# Nanobody design against a Chloroflexota ribonuclease H

The target was a ribonuclease H from Chloroflexota, possibly a single domain of the full protein. Enzymes of this family cut the RNA strand of RNA–DNA hybrids.

Target sequence: MFQVTLYSDGSCLGNPGPGGYAAVLDCNGRFKEITGGSDHTTNNRMELQAVIAGLQALKRRCLVTVVTDSQYVVTILNNGRAKANLELVKQLRQLTLHHDITVQHVPGHSGHEMNERCDRLANAAAKQRQQAVNPCQEVVPCAA

The binder was a 112-residue nanobody (VHH), numbered here sequentially along its chain.

Starting sequence: EVQLVESGGGLVQAGGSLRLSCVASGIIISTNRVAWYRQPPGNERDWVATILGDSTGYADSVKGRFTVSRDNAKNTLYLQMNSLEPEDTATYYCWDNNRNIWGQGTLVTVSS

A model of the two together, with the target as the first chain:
Amino acid sequence: MFQVTLYSDGSCLGNPGPGGYAAVLDCNGRFKEITGGSDHTTNNRMELQAVIAGLQALKRRCLVTVVTDSQYVVTILNNGRAKANLELVKQLRQLTLHHDITVQHVPGHSGHEMNERCDRLANAAAKQRQQAVNPCQEVVPCAA
Amino acid sequence: EVQLVESGGGLVQAGGSLRLSCVASGIIISTNRVAWYRQPPGNERDWVATILGDSTGYADSVKGRFTVSRDNAKNTLYLQMNSLEPEDTATYYCWDNNRNIWGQGTLVTVSS
Repeated sequence: MFQVTLYSDGSCLGNPGPGGYAAVLDCNGRFKEITGGSDHTTNNRMELQAVIAGLQALKRRCLVTVVTDSQYVVTILNNGRAKANLELVKQLRQLTLHHDITVQHVPGHSGHEMNERCDRLANAAAKQRQQAVNPCQEVVPCAA
Repeated sequence: EVQLVESGGGLVQAGGSLRLSCVASGIIISTNRVAWYRQPPGNERDWVATILGDSTGYADSVKGRFTVSRDNAKNTLYLQMNSLEPEDTATYYCWDNNRNIWGQGTLVTVSS
């Protein structure tokens, strides 16, 4: 069985507001980055989307360690009570049926290189959505 | 104190059916992520099916033939196995992901 570490982070500029998410998959030192964003969202929705995107990128059943600083994500992955974001929660839980899931909660900004990488990617994706909402600040796309 | 006990295994002809049971004690499994795995002779343990709440997932090799279900009143996980093939011969284990607890296994032998 393949072992994969899924690093994830979500970011939102104004909560609600433009947001971004990032997942970095690490399989034996081979990395894949997944990012995305939303024009109007919340921190918790972006945290869920990060894990969803990471799991969706897997093509086979894996032993997945999800590394997150979000207690909300930890609660959801451990089948705790969800009061909001029910469609994303259902989607996430359905994806987890196809893998062996272990959750590792890390304290926020504990100096982990991969957590910092996800934070930077998520923030960059959020800023890209903020610029799209304010098109008069449009710059050359490849400079973004 | 916490344990999972599988039962219902046995010898069956190809094309036949069996229903496996996994009774949990010391824990409540109704909201847990619980699964069936199997270990063919001389091979690694393979995932078969998972249930989480009302959602179920299956390995491609058993999809359409096997059904995982749960009886919350009896704190019991089931695996209904239909259209059995010799390749389904294995020791079947139940697993509670939340507690990382495995059962002892029940042997299923499918003769051709």

The site centered on the target helix bearing Arg93, Gln94, Thr96 and Leu97. Around it lay Asn79, the loop residue Arg61, and Asp100 and Ile101 in the following strand.

All structures and binding effects described here were computed, not measured. A script chose each swap and applied it to the best design so far.

## Leu52→Tyr

Binder Leu52, in CDR2, rested against target Asn79 and Arg93. Leu52→Tyr appeared to impair predicted binding. The variant had no reliable pose, so it was unclear whether tyrosine's shape or its polar hydroxyl was responsible.

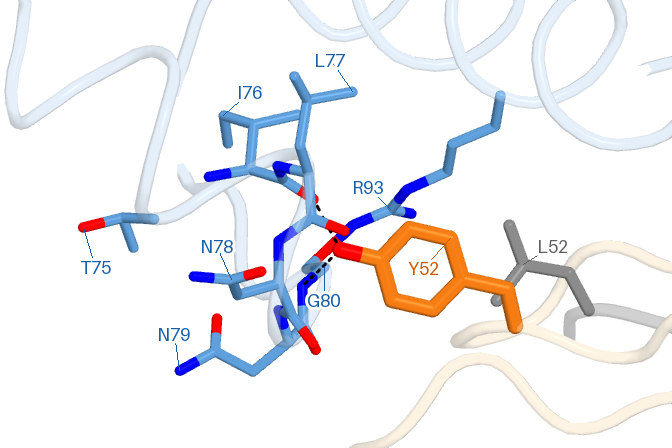
Leu52→Tyr near target Asn79 and Arg93, with the old side chain in gray, the new one in orange and target residues in blue. Each close-up shows one of several predicted models, with close polar atoms joined by dashes; a bond that most other predictions lack is treated as absent in the text.

## Arg33→Ser

Binder Arg33, in CDR1, hydrogen-bonded to the backbone of target Thr96. Arg33→Ser rendered the binder much less potent in the prediction. The complex could not be modelled with confidence, but serine was probably too short to reach that backbone.

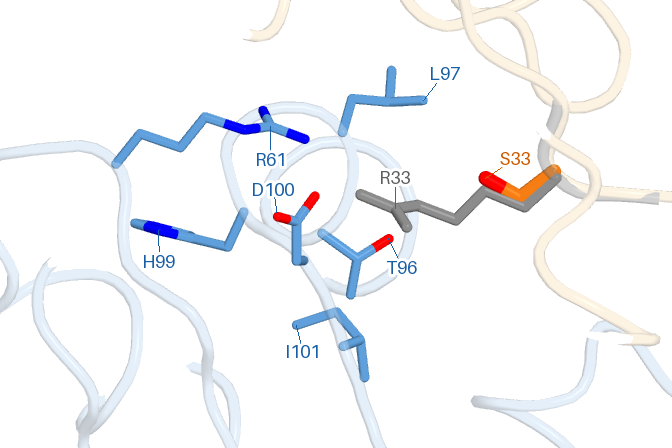
Arg33→Ser laid onto the earlier design's pose, near target Thr96, Leu97 and Ile101.

## Arg33→Tyr

The next variant put an aromatic ring in place of the same arginine and its bond to target Thr96. The result was a large loss of predicted affinity, again without a dependable pose. Bulk alone apparently could not replace arginine's flexible reach and charged, hydrogen-donating tip.

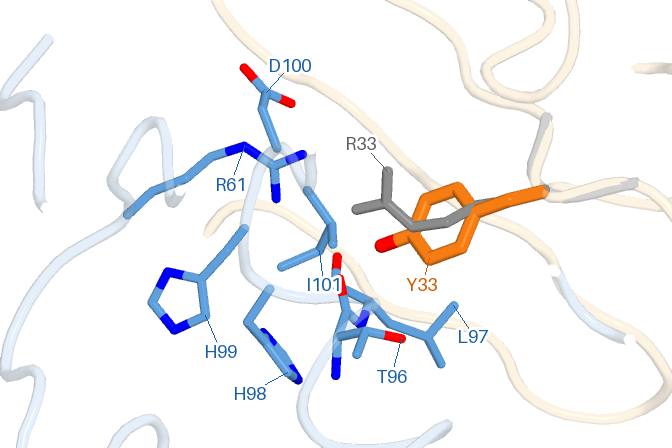
Arg33→Tyr laid onto the earlier design's pose, near target Thr96, Leu97 and His98.

## Arg33→Lys

Lysine kept a positive charge at the position that bonded to target Thr96. The sequence containing Arg33→Lys was predicted to bind more loosely, though the drop was smaller than with serine or tyrosine. Its pose was also uncertain. Charge and length may have helped, but lysine lacks the flat guanidinium group that lets arginine donate several hydrogen bonds across a broad edge.

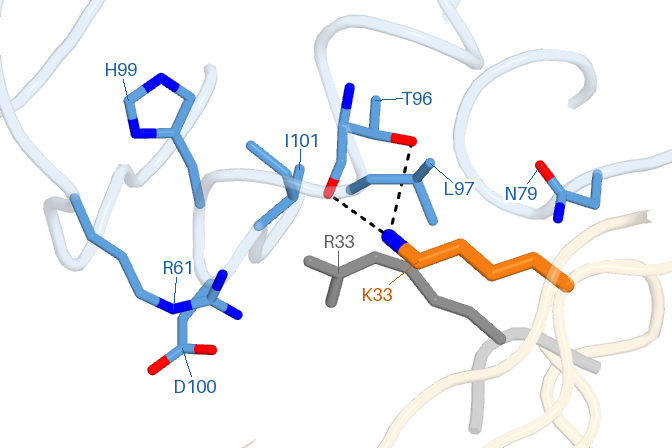
Arg33→Lys near target Thr96, Leu97 and Ile101.

## Asn32→Ser

Binder Asn32, in CDR1, only grazed target Asn79. Asn32→Ser seemed highly favorable to predicted binding, and the variant became the best design so far.

Ser32 itself merely brushed target Asn78, and the gains lay elsewhere. Binder Leu52 now reached target Gly80, while binder Ser55 packed against and hydrogen-bonded to target Arg93. The smaller side chain may have let the loops settle more snugly onto the site.

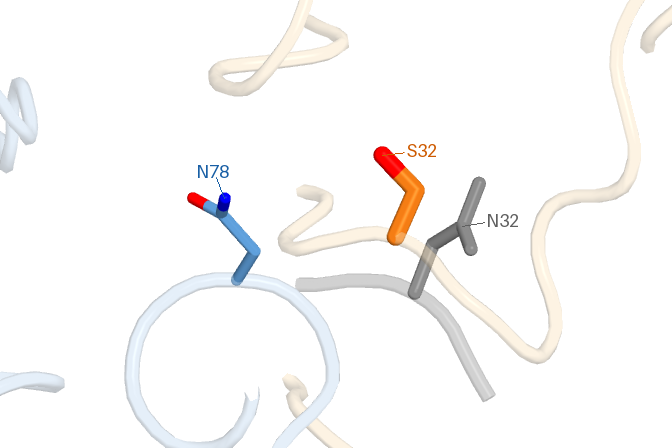
Asn32→Ser beside target Asn78.

## Asn97→Gln

In the new Ser32 design, binder Asn97 in CDR3 hydrogen-bonded to the backbone of target Ile101. Asn97→Gln appeared to impair predicted binding severely. Glutamine kept that bond and added packing against target Asp100, so the contacts did not explain the loss. Its extra methylene may have strained the fit.

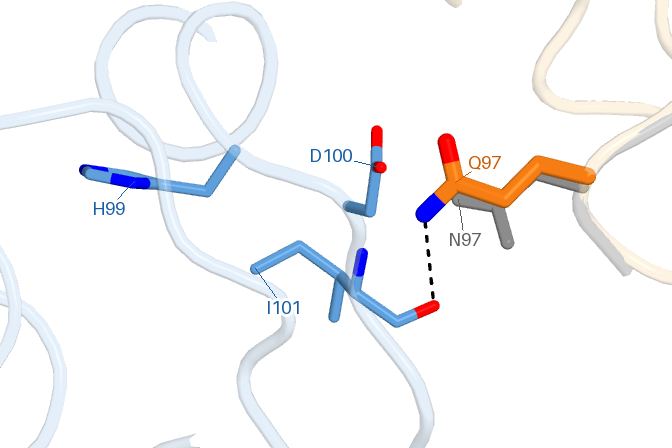
Asn97→Gln near target His99, Asp100 and Ile101.

## Ser55→His

Binder Ser55, in CDR2, hydrogen-bonded to target Arg93 and Gln94 and also leaned on Arg93. Ser55→His rendered the modelled binder far less potent.

Histidine lay against target Lys90, Arg93 and Leu97 and kept the Gln94 bond, but lost the one to Arg93. Binder Leu52 also left target Gly80, and binder Asn98 lost a hydrogen bond to the backbone of target Asn78. The ring probably nudged the binder out of position.

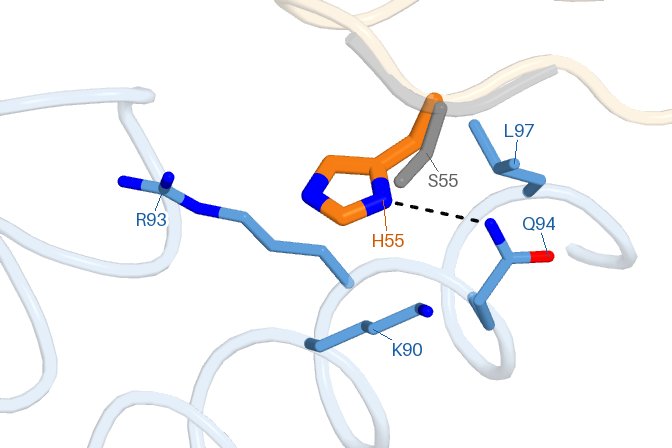
Ser55→His near target Lys90, Arg93, Gln94 and Leu97.

## Leu52→Tyr, again

This swap was repeated in the Ser32 design, where binder Leu52 touched target Asn79, Gly80 and Arg93. The variant showed a large loss of predicted affinity.

Tyrosine hydrogen-bonded to the backbone of target Asn78 and lay against Asn78 and Asn79, away from Gly80 and Arg93. Binder Ser55 lost its hold on Arg93, and binder Arg33 traded a backbone bond to target Leu77 for one to Thr96. New packing against target Leu97 and Asp100 did not compensate. Satisfying the hydroxyl may have pulled the interface out of register.

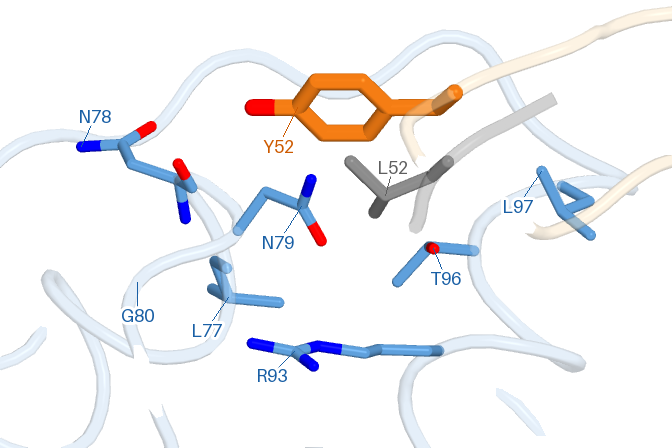
Leu52→Tyr near target Asn78, Asn79, Gly80 and Arg93.

## Asn98→Thr

Binder Asn98, in CDR3, hydrogen-bonded to the backbone of target Asn78. The sequence containing Asn98→Thr was predicted to bind much more loosely. Threonine lost the bond and made only marginal contact with Asn78, probably because its short, branched side chain lacked the amide's reach.

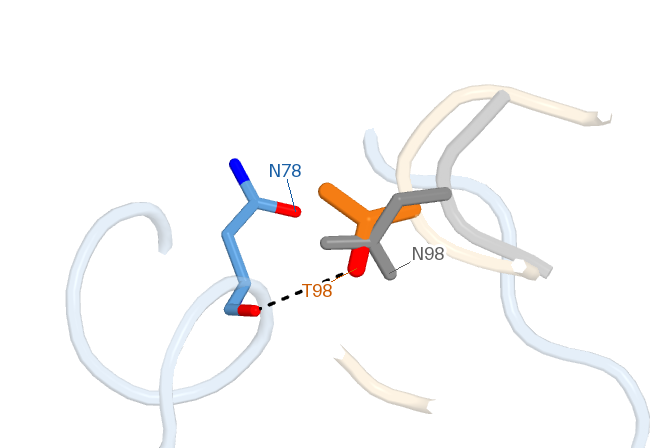
Asn98→Thr beside target Asn78.

## Arg33→Tyr, again

In the Ser32 design, binder Arg33 hydrogen-bonded to target Thr96 and the Leu77 backbone, and lay along Ile101. Arg33→Tyr seemed strongly unfavorable to predicted binding here too. No trustworthy pose emerged, but a rigid ring with one hydroxyl was unlikely to bridge all three residues.

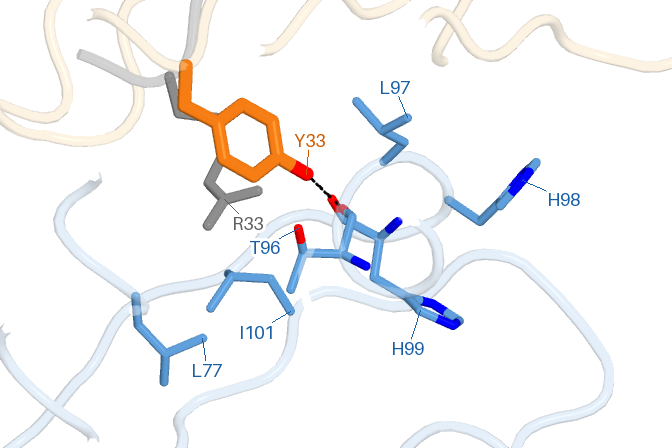
Arg33→Tyr near target Leu77, Thr96 and Ile101.

## Ser32→Lys

Binder Ser32 had only a light contact with target Asn78. Ser32→Lys appeared to impair predicted binding sharply. Lysine found no consistent partner on the target. Binder Asn98 lost its bond to the Asn78 backbone, while binder Arg33 gained one to the Thr96 backbone. Together with the asparagine result, this suggested that larger side chains here disturb how the neighboring residues sit.

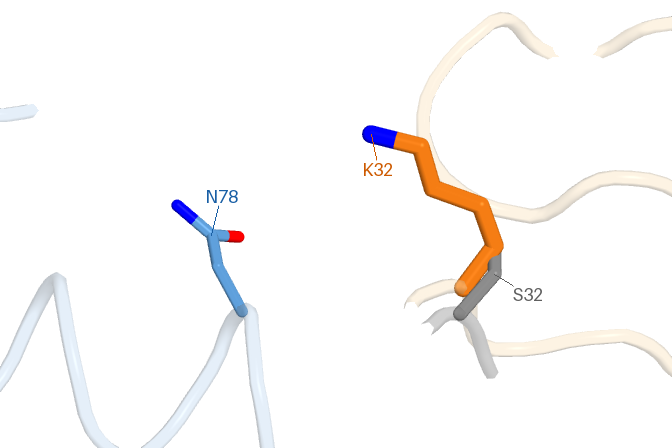
Ser32→Lys beside target Asn78.

## Leu52→Phe

Phenylalanine replaced the binder leucine that rested on target Asn79, Gly80 and Arg93. Leu52→Phe rendered the binder more potent in the prediction, and this variant, carrying Ser32 and Phe52, became the best design so far.

The ring kept all three contacts and extended to target Leu77 and Asn78. Binder Arg33 gained packing against target Thr96, although binder Trp47 and Ser55 stopped packing against His98 and Arg93, respectively. A flat, nonpolar ring probably covered this patch more fully than leucine. Since tyrosine differs only by a hydroxyl, that group was the likely cause of its earlier losses.

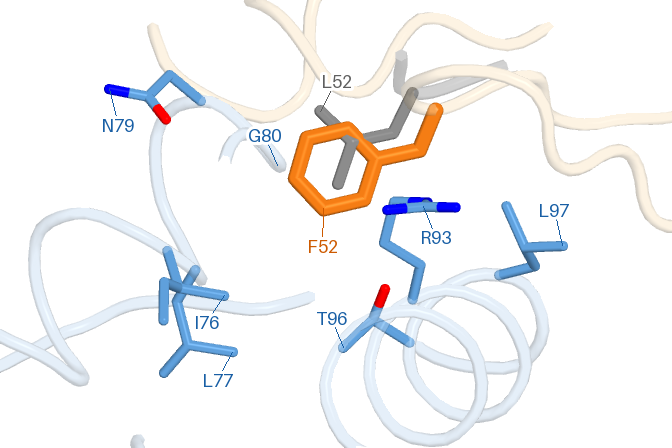
Leu52→Phe near target Leu77, Asn79, Gly80 and Arg93.

## Ser55→Tyr

With Phe52 in place, binder Ser55 hydrogen-bonded to target Arg93. The Ser55→Tyr variant showed a loss of predicted affinity.

Tyrosine spread over target Lys90, Arg93, Gln94 and Leu97 without that bond. Binder Trp47 regained target His98, but Arg33 stopped packing against Thr96, Phe52 left Gly80, and Asn98 lost its bond to Asn78. As with histidine, a ring here seemed to gain local contact at the expense of the wider fit.

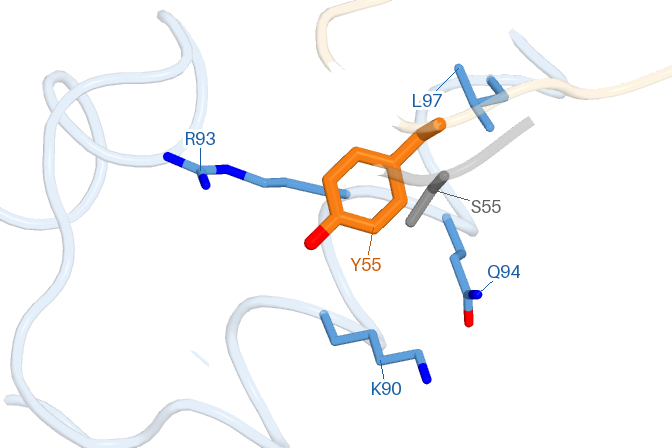
Ser55→Tyr near target Lys90, Arg93, Gln94 and Leu97.

## Thr31→Leu

Binder Thr31, in CDR1, sat against target Asn79. The sequence containing Thr31→Leu was predicted to bind about as tightly as before, and the swap was not kept. Leucine only skimmed target Asn78, Asn79 and Arg81. This polar edge probably offered little for a larger hydrophobic side chain to bury.

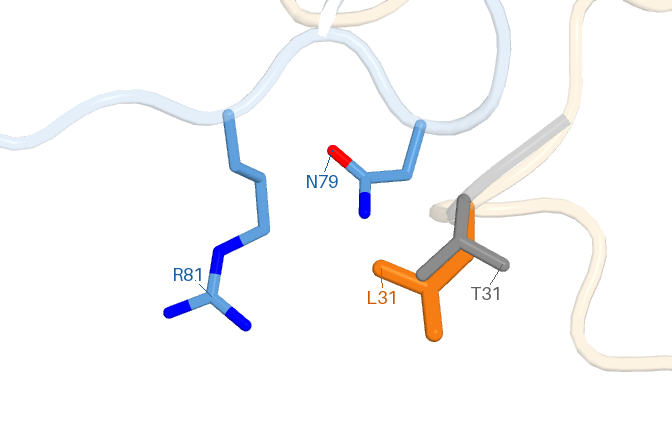
Thr31→Leu near target Asn79 and Arg81.

## Thr50→Val

Binder Thr50, in CDR2, packed against target Leu97. Thr50→Val seemed highly unfavorable to predicted binding and left no reliable pose. Valine has nearly the same shape and should suit a leucine neighbor, so the known contact gave no explanation. Threonine's hydroxyl may have supported the binder's own local structure.

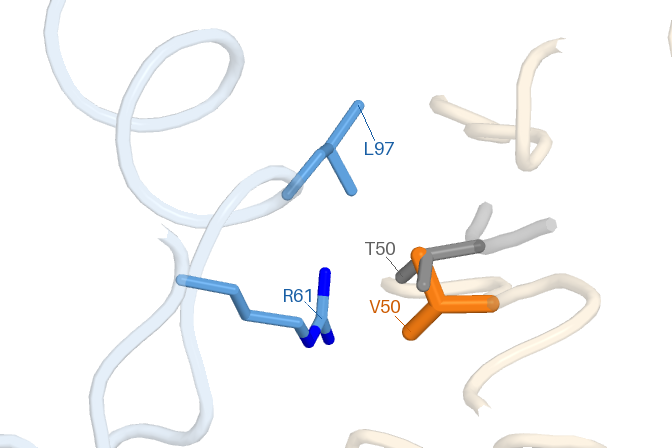
Thr50→Val near target Arg61 and Leu97.

## Asn97→Gln, again

In the design carrying Ser32 and Phe52, binder Asn97 still bonded to the backbone of target Ile101. Asn97→Gln once more appeared to impair predicted binding severely. Glutamine again kept the bond and touched target Asp100. The repeat suggested that side-chain length mattered, though the contacts did not show why.

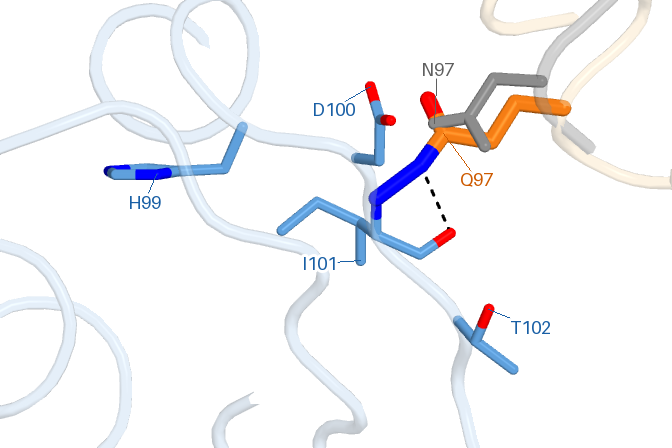
Asn97→Gln near target Asp100, Ile101 and Thr102.

## The resulting design

The best design overall carried Asn32→Ser and Leu52→Phe. It was predicted to bind far better than the starting nanobody, with a confidently modelled interface.

Final sequence: EVQLVESGGGLVQAGGSLRLSCVASGIIISTSRVAWYRQPPGNERDWVATIFGDSTGYADSVKGRFTVSRDNAKNTLYLQMNSLEPEDTATYYCWDNNRNIWGQGTLVTVSS

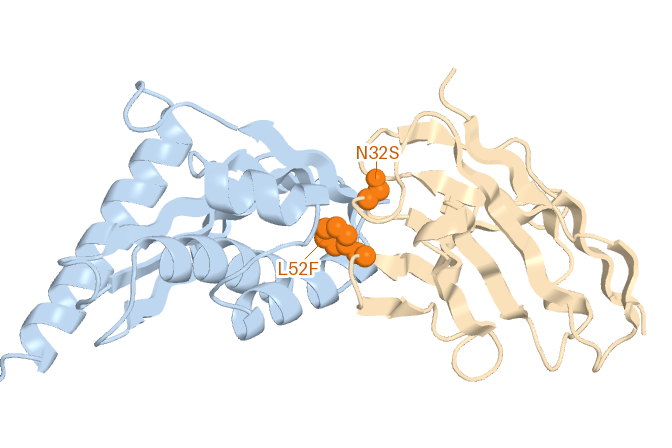
The final complex, with the target in pale blue, the binder in pale orange and the side chains from Asn32→Ser and Leu52→Phe as orange spheres.

## What this target wants from a binder

The predictions favored hydrogen bonds to the target's backbone, made by side chains of a particular length. Binder Arg33 reached target Leu77 while packing against Thr96 and Ile101, binder Asn97 reached Ile101, and binder Asn98 reached Asn78. Every replacement tried at these positions lowered predicted affinity, even lysine for arginine and glutamine for asparagine.

At binder position 52, the models preferred a nonpolar aromatic ring covering target Leu77 through Gly80 and Arg93. They favored small serines at position 32 and at position 55, which bonded to target Arg93, and threonine at position 50 against target Leu97. Position 31 accepted either threonine or leucine.

Several supporting contacts were never varied. Binder Tyr37 hydrogen-bonded to target Arg61 and Asp100, binder Trp47 and Trp95 packed against those two residues respectively, and binder Asp54 formed a salt bridge with target Arg93.

The predictions argued against tyrosine at binder position 52, valine at 50, and larger side chains at 32 or 55. They also gave little reason to pursue extra local contacts that displace the hydrogen bonds to target Asn78 and Arg93.